# Designing a minibinder for ClpS

The target is the ATP-dependent Clp protease adapter protein ClpS from Planctomycetota: MESGPTPRRRATTKPEDVAPKRQPPYAVVLFNDDEHSFLYVVETLMKVFGYPLEKSYALTLQVHNDGKGIVWSGVREVAELKRDQIRSAGPDFYGPNKVDFPLRVTIEPLPG

The starting design is a 72-residue minibinder: LSKKELRAMAYLFKDFIEVYERFKKREDDDDDEDDEEFRRRKRSFERLFKAMISSFDDETLKEIIEELRAEQ

In silico complex, binder last:
Amino acid sequence: MESGPTPRRRATTKPEDVAPKRQPPYAVVLFNDDEHSFLYVVETLMKVFGYPLEKSYALTLQVHNDGKGIVWSGVREVAELKRDQIRSAGPDFYGPNKVDFPLRVTIEPLPG
Amino acid sequence: LSKKELRAMAYLFKDFIEVYERFKKREDDDDDEDDEEFRRRKRSFERLFKAMISSFDDETLKEIIEELRAEQ
């Protein structure tokens, strides 16, 4: 009875991380100003995030009342895209005067 | 809708009406002739206003309008 060599598989015994890479979620934080109209902010949130009108209005009211608010959270790269989309929403024509500068918006890591 | 929700919707309707009236007045002026950005935003507003109206049934709209009138 002949036994030949068994092909050896040199497996690393340490798999790469059992869990995916852990990154904290990032918040998109929108700041109130007294220059942009309410409906401009509502419309922007609907367009950027696909939120229904009621949610967008509630978030706008929260930002107004609290001075700022988290409008979205998740992976950093998406938060960066959403911040940029908010800042690129175009001029606000809804108030008595055109507002031709972007909303103030930042991203922040959430504790995790 | 609760009373609090009706009041919030009445304020939202008021905001839409104010923008509508502002746009109507602006169309009568020559100050922003041929502004593509304005025309694009106006079309976006009109779609949003229509969508808002369509999101409520007739009885709810009636209640919101009555609350709006009471606030004035």

The binder rests on ClpS through its first and third helices. Its Leu12, Phe16, Val19, Phe45, Leu48 and Met52 cover a hydrophobic surface that includes target Leu39, Met46, Leu53, Tyr57 and Tyr94, while its Arg22 and Arg41 hydrogen-bond to a target loop. All structures and binding effects here are computed, not measured.

## Glu5Arg

Which word fits the predicted binding of Glu5Arg, stronger or weaker? Stronger, so it becomes the running best. Binder Glu5 has no steady contact, whereas arginine forms a salt bridge with target Glu54. Matching that negative charge probably explains the gain.

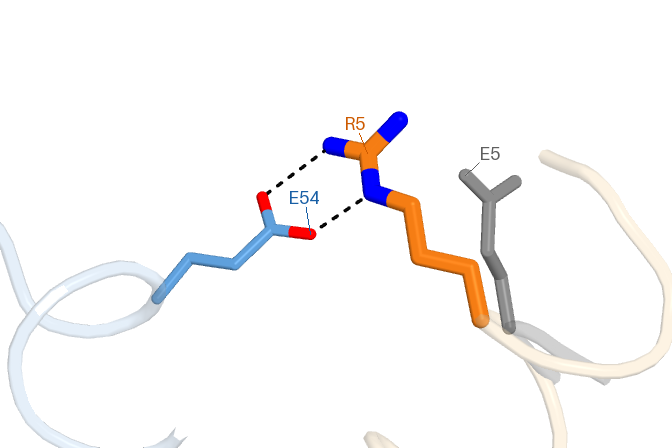
Glu5Arg beside target Glu54, with the old side chain gray, the new one orange and target residues blue. The close-ups each come from a single predicted structure, whose polar contacts are dashed; the text goes by what most predictions agree on, which may be fewer bonds.

## Arg22His

Is Arg22His a weaker or stronger partner for ClpS? Much weaker, the prediction says, and it is dropped. Histidine still touches target Gly95 and Pro96 but loses the hydrogen bond to the Tyr94 backbone, perhaps for lack of reach.

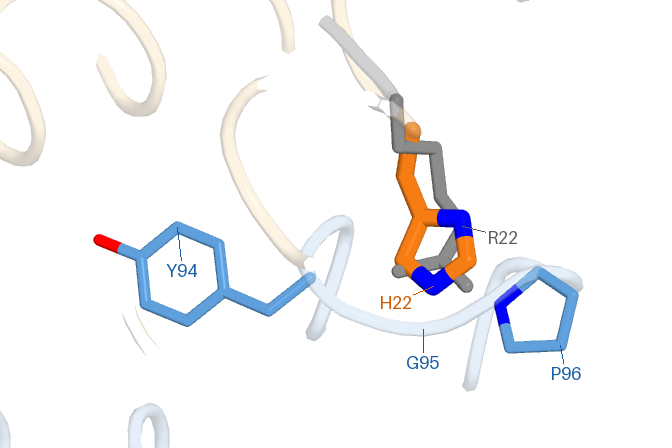
Arg22His with target Tyr94, Gly95 and Pro96.

## Ala8Leu+Tyr11Arg

Is Ala8Leu+Tyr11Arg bad news for binding? No, it is predicted to be good news, and both mutations join the running best. The old residues only graze target Tyr57; both new ones pack against it, and leucine also reaches Glu54. Fuller coverage of this helix may help, though neither mutation is tested alone.

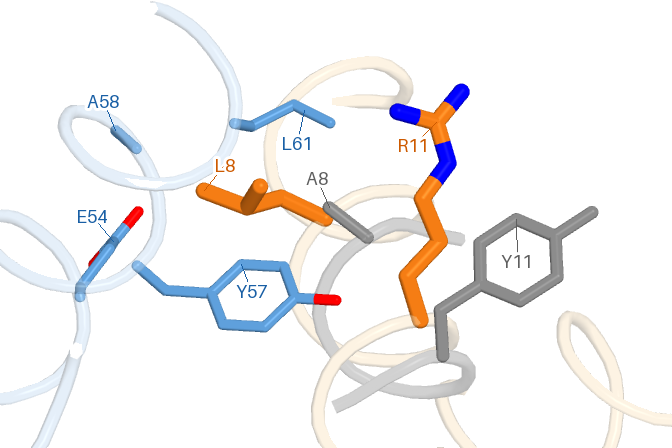
Ala8Leu+Tyr11Arg near target Glu54 and Tyr57.

## Val19Gln

How should Val19Gln rank against the running best? Far below it in predicted binding. Glutamine keeps valine's contacts with target Leu39 and Tyr94 and adds a hydrogen bond to the Tyr94 backbone, but binder Arg22 loses its hold on that loop. The longer, polar side chain seems to displace a more useful interaction.

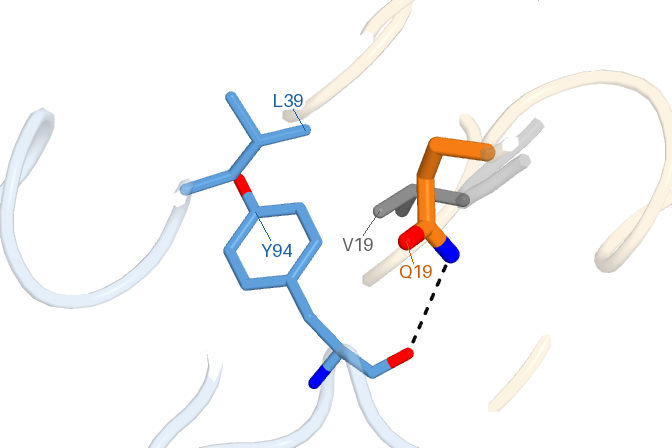
Val19Gln with target Leu39 and Tyr94.

## Asp15Tyr+Phe16Leu+Phe23Val

Stronger or weaker: which describes Asp15Tyr+Phe16Leu+Phe23Val? Much weaker, as modelled. Tyrosine gives up aspartate's hydrogen bond to target Tyr57 and bonds to the backbone of target Phe38 and Leu39. Binder Leu16 no longer reaches target Leu53, while Val23 still touches Tyr94. Thinner hydrophobic packing could contribute, but the effects cannot be separated.

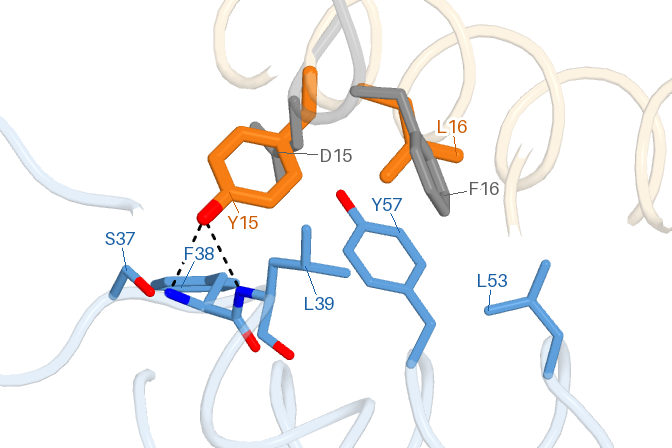
Asp15Tyr and Phe16Leu near target Phe38, Leu39, Leu53 and Tyr57.

## Leu12Glu+Asp35Asn

Does Leu12Glu+Asp35Asn make a weaker or stronger partner? A far weaker one, by prediction. Glutamate keeps leucine's contact with target Tyr57 but loses Leu53, and brings a charge to a greasy surface. That is the likelier cause, since binder Asp35 has only a faint contact with target Phe93 and Lys98 to lose.

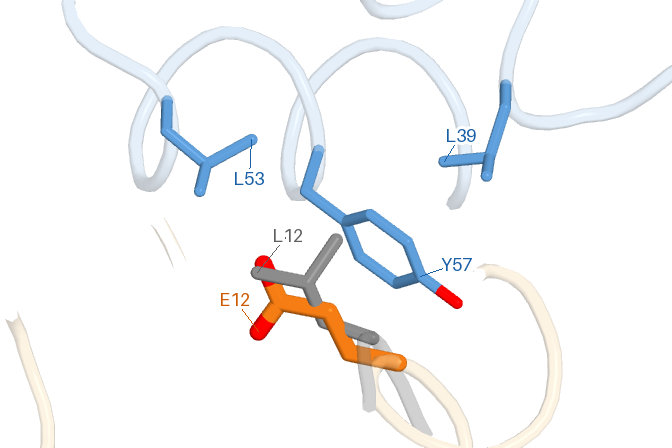
Leu12Glu with target Leu39, Leu53 and Tyr57.

## Leu8Arg+Leu12Val+Phe45Met

Would Leu8Arg+Leu12Val+Phe45Met be bad news? Yes, very bad news for predicted binding. Binder position 8 loses target Glu54 and position 12 loses Leu53, while methionine preserves phenylalanine's contact with Tyr94. Valine may be too short despite being hydrophobic, though it cannot take the blame alone.

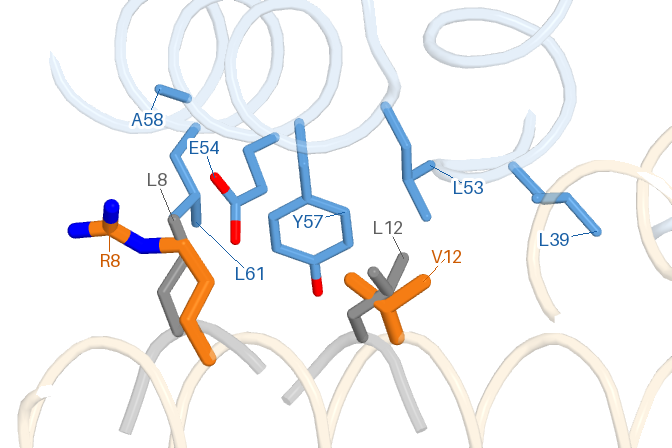
Leu8Arg and Leu12Val near target Leu53, Glu54 and Tyr57.

## Phe16Glu+Leu48Phe

Where does Phe16Glu+Leu48Phe stand against the running best? Its computed binding falls far below. Glutamate retains target Leu39 but not Leu53, and the new phenylalanine merely brushes Glu43 where leucine meets Met46. Both mutations plausibly loosen the hydrophobic center.

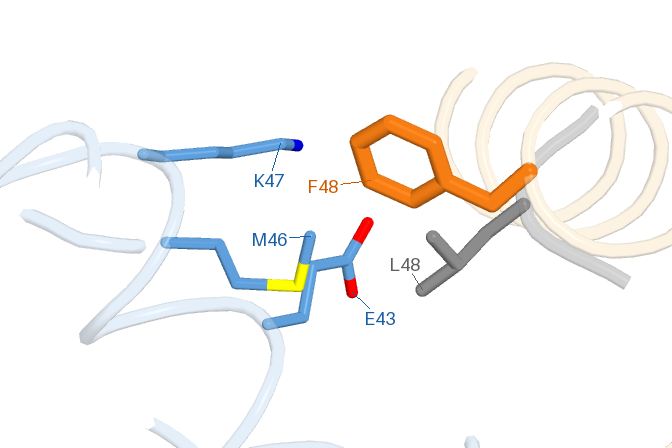
Leu48Phe with target Glu43, Met46 and Lys47.

## Asp15Val+Glu37Arg+Met52Phe

Is the word for Asp15Val+Glu37Arg+Met52Phe stronger or weaker? Stronger, in the prediction, and all three are carried forward. Valine largely withdraws from target Leu39 and Tyr57. Arginine keeps glutamate's contacts with Pro91 and Phe93, despite lying near the like-charged Lys98, and phenylalanine takes methionine's place against Leu53. Binder Arg41 gains a backbone hydrogen bond to target Tyr94, but the contacts do not clearly explain the improvement.

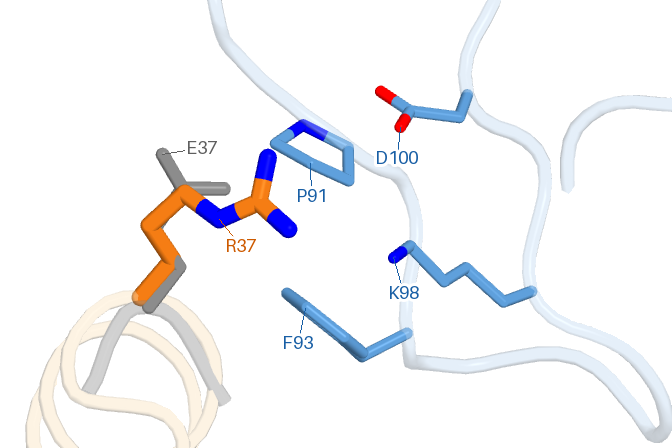
Glu37Arg with target Pro91, Phe93, Lys98 and Asp100.

## Leu8Tyr+Arg22Phe

Is Leu8Tyr+Arg22Phe a weaker or stronger partner? Much weaker, the model suggests, with no reliable placement on ClpS. Tyrosine replaces the leucine against target Glu54 and Tyr57, and phenylalanine's ring cannot supply arginine's hydrogen bond to Tyr94. The latter echoes the histidine result, although either mutation could be responsible.

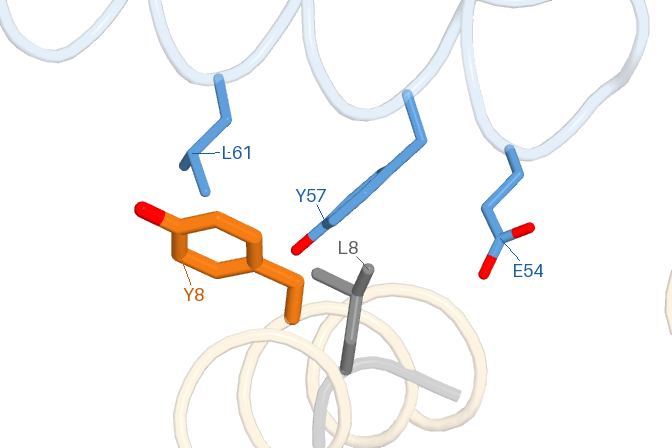
Leu8Tyr near target Glu54, Tyr57 and Leu61.

## Phe38Lys

Does Phe38Lys spell bad news for binding? Yes, predicted binding falls, so the running best stays. Binder Phe38 rests against target Phe93, whereas lysine finds no steady partner, and binder Arg37 loses target Pro91. The aromatic contact appears to secure this edge.

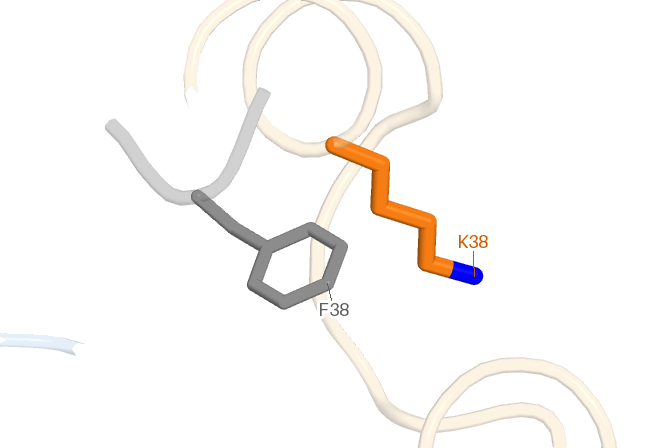
Phe38Lys, with the old binder laid onto the new pose and no target residue close enough to draw.

## Val19Tyr+Phe45Val

How does Val19Tyr+Phe45Val rank against the running best? Far below in predicted binding, and its pose is uncertain. Both original residues contact target Leu39 and Tyr94. Enlarging one may crowd that spot while shrinking the other leaves a gap, but no dependable structure confirms this.

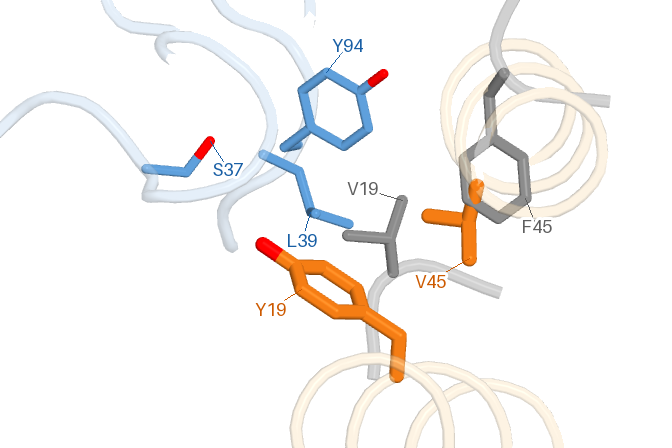
Val19Tyr+Phe45Val near target Leu39 and Tyr94.

## Leu12Ser

Which fits Leu12Ser, stronger or weaker? Much weaker, as computed. Serine touches target Tyr57 but misses Leu53, and binder Arg26 loses its hydrogen bonds to the target loop. A new salt bridge from binder Asp34 to target Lys98 does not compensate. As with glutamate and valine, the lost Leu53 contact suggests that leucine's length and hydrophobicity both matter.

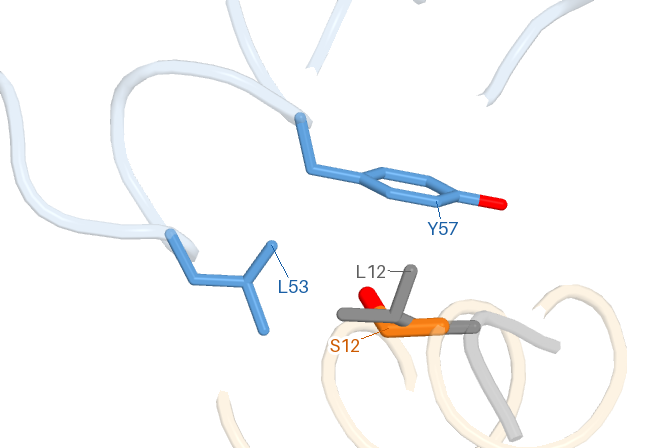
Leu12Ser with target Leu53 and Tyr57.

## Arg5Lys+Phe45Pro+Leu48Met

Is Arg5Lys+Phe45Pro+Leu48Met a weaker or stronger partner? It is predicted to be far weaker, without a trustworthy pose. Lysine keeps the charge facing target Glu54, and methionine keeps a hydrophobic chain for Met46. Proline is the main suspect, since it removes the ring against Leu39 and Tyr94 and tends to disrupt helices.

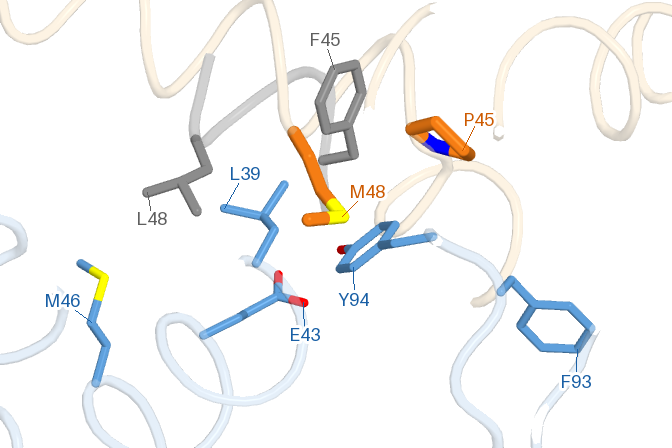
Leu48Met and Phe45Pro laid onto the earlier design's pose, near target Leu39, Met46 and Tyr94.

## Phe16His

Should Phe16His count as bad news? Yes, predicted binding drops sharply, and the binder cannot be placed with confidence. Phenylalanine spans target Leu39 and Leu53. Histidine is smaller and more polar, so together with the leucine and glutamate candidates it points to a need for a large nonpolar ring.

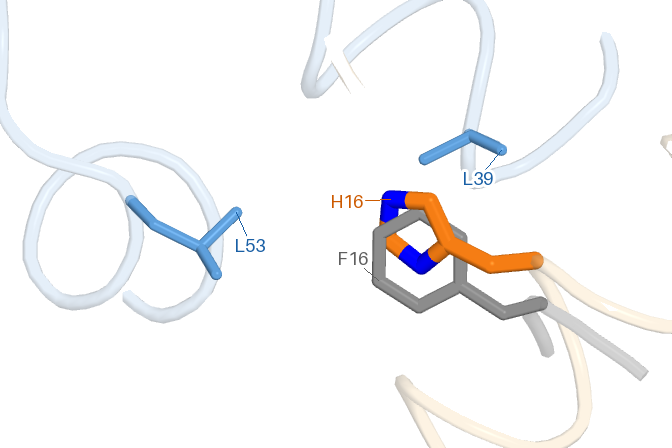
Phe16His with target Leu39 and Leu53.

## Phe23Met+Leu48Glu

Where should Phe23Met+Leu48Glu be ranked? Far below the running best in modelled binding, with no convincing pose. Methionine replaces the ring against target Phe93 and Tyr94, and glutamate would put a negative charge beside Glu43 and Met46. Lost packing and repulsion are both possible causes.

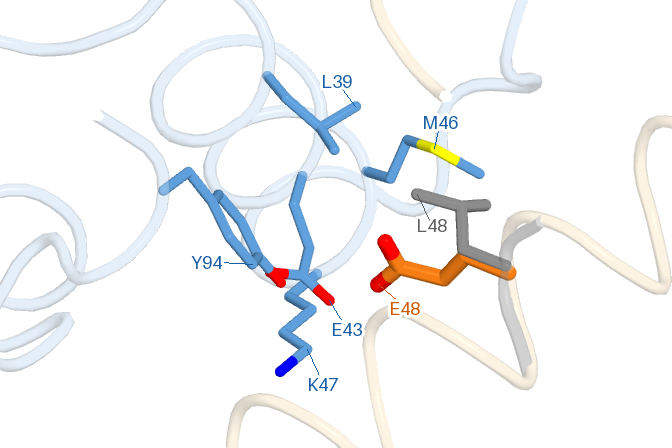
Leu48Glu laid onto the earlier design's pose, near target Glu43, Met46 and Lys47.

## Arg37Pro+Ser44Tyr+Phe52Met

Stronger or weaker for Arg37Pro+Ser44Tyr+Phe52Met? Weaker, by prediction, so it is set aside. Proline keeps target Phe93 but loses Pro91, tyrosine trades serine's hydrogen bonds to Glu43 and Lys47 for packing, and methionine still meets Leu53. The lost hydrogen bonds may matter, but no mutation is isolated.

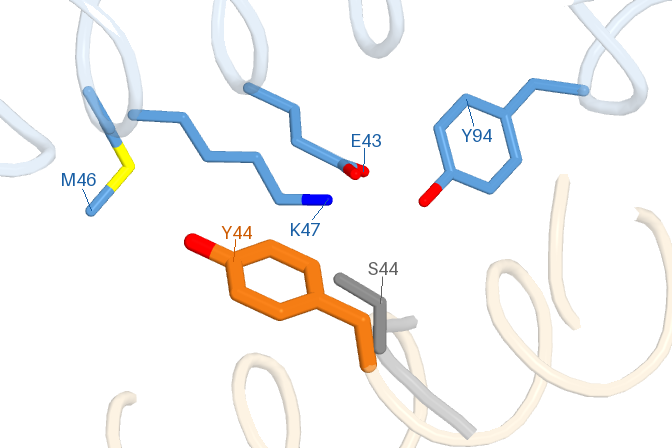
Ser44Tyr with target Glu43, Met46, Lys47 and Tyr94.

## The resulting design

The overall best carries Glu5Arg+Ala8Leu+Tyr11Arg+Asp15Val+Glu37Arg+Met52Phe. It is predicted to bind far better than the start, with a confidently modelled interface.

Its sequence is: LSKKRLRLMARLFKVFIEVYERFKKREDDDDDEDDERFRRRKRSFERLFKAFISSFDDETLKEIIEELRAEQ

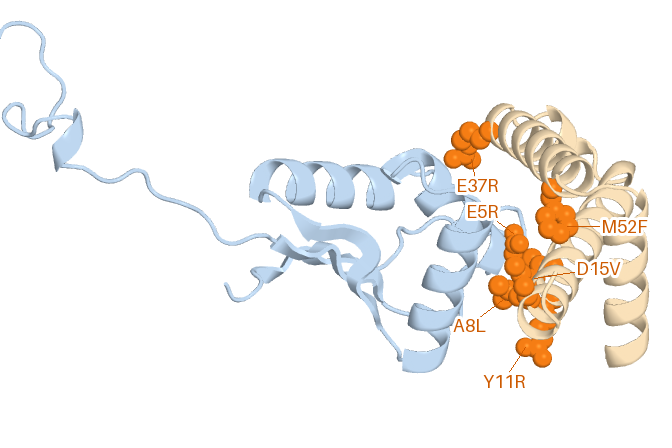
The final complex, with the target pale blue, the binder pale orange and side chains that differ from the start as orange spheres.

## What ClpS wants from a binder

The predictions favor preserving the binder's hydrophobic center: leucine at 12 to span target Leu53 and Tyr57, phenylalanine at 16 to span Leu39 and Leu53, and compact valine at 19 against Leu39 and Tyr94. They also support binder Phe23, Phe45 and Leu48, though these change only alongside other mutations.

At the edges, they favor binder Arg5 opposite target Glu54, Arg22 bonding to the Tyr94 backbone, and Phe38 against target Phe93. Binder Leu8, Arg11, Val15, Arg37 and Phe52 earn their places only in groups. Binder Arg41 and Ser44 supply polar contacts around target Glu43, but their individual worth is untested.

The predictions disfavor polar or charged side chains in the center, shorter ones that miss target Leu53, and probably proline in the third helix. A new hydrogen bond or salt bridge is not expected to help when it comes at the cost of these established contacts.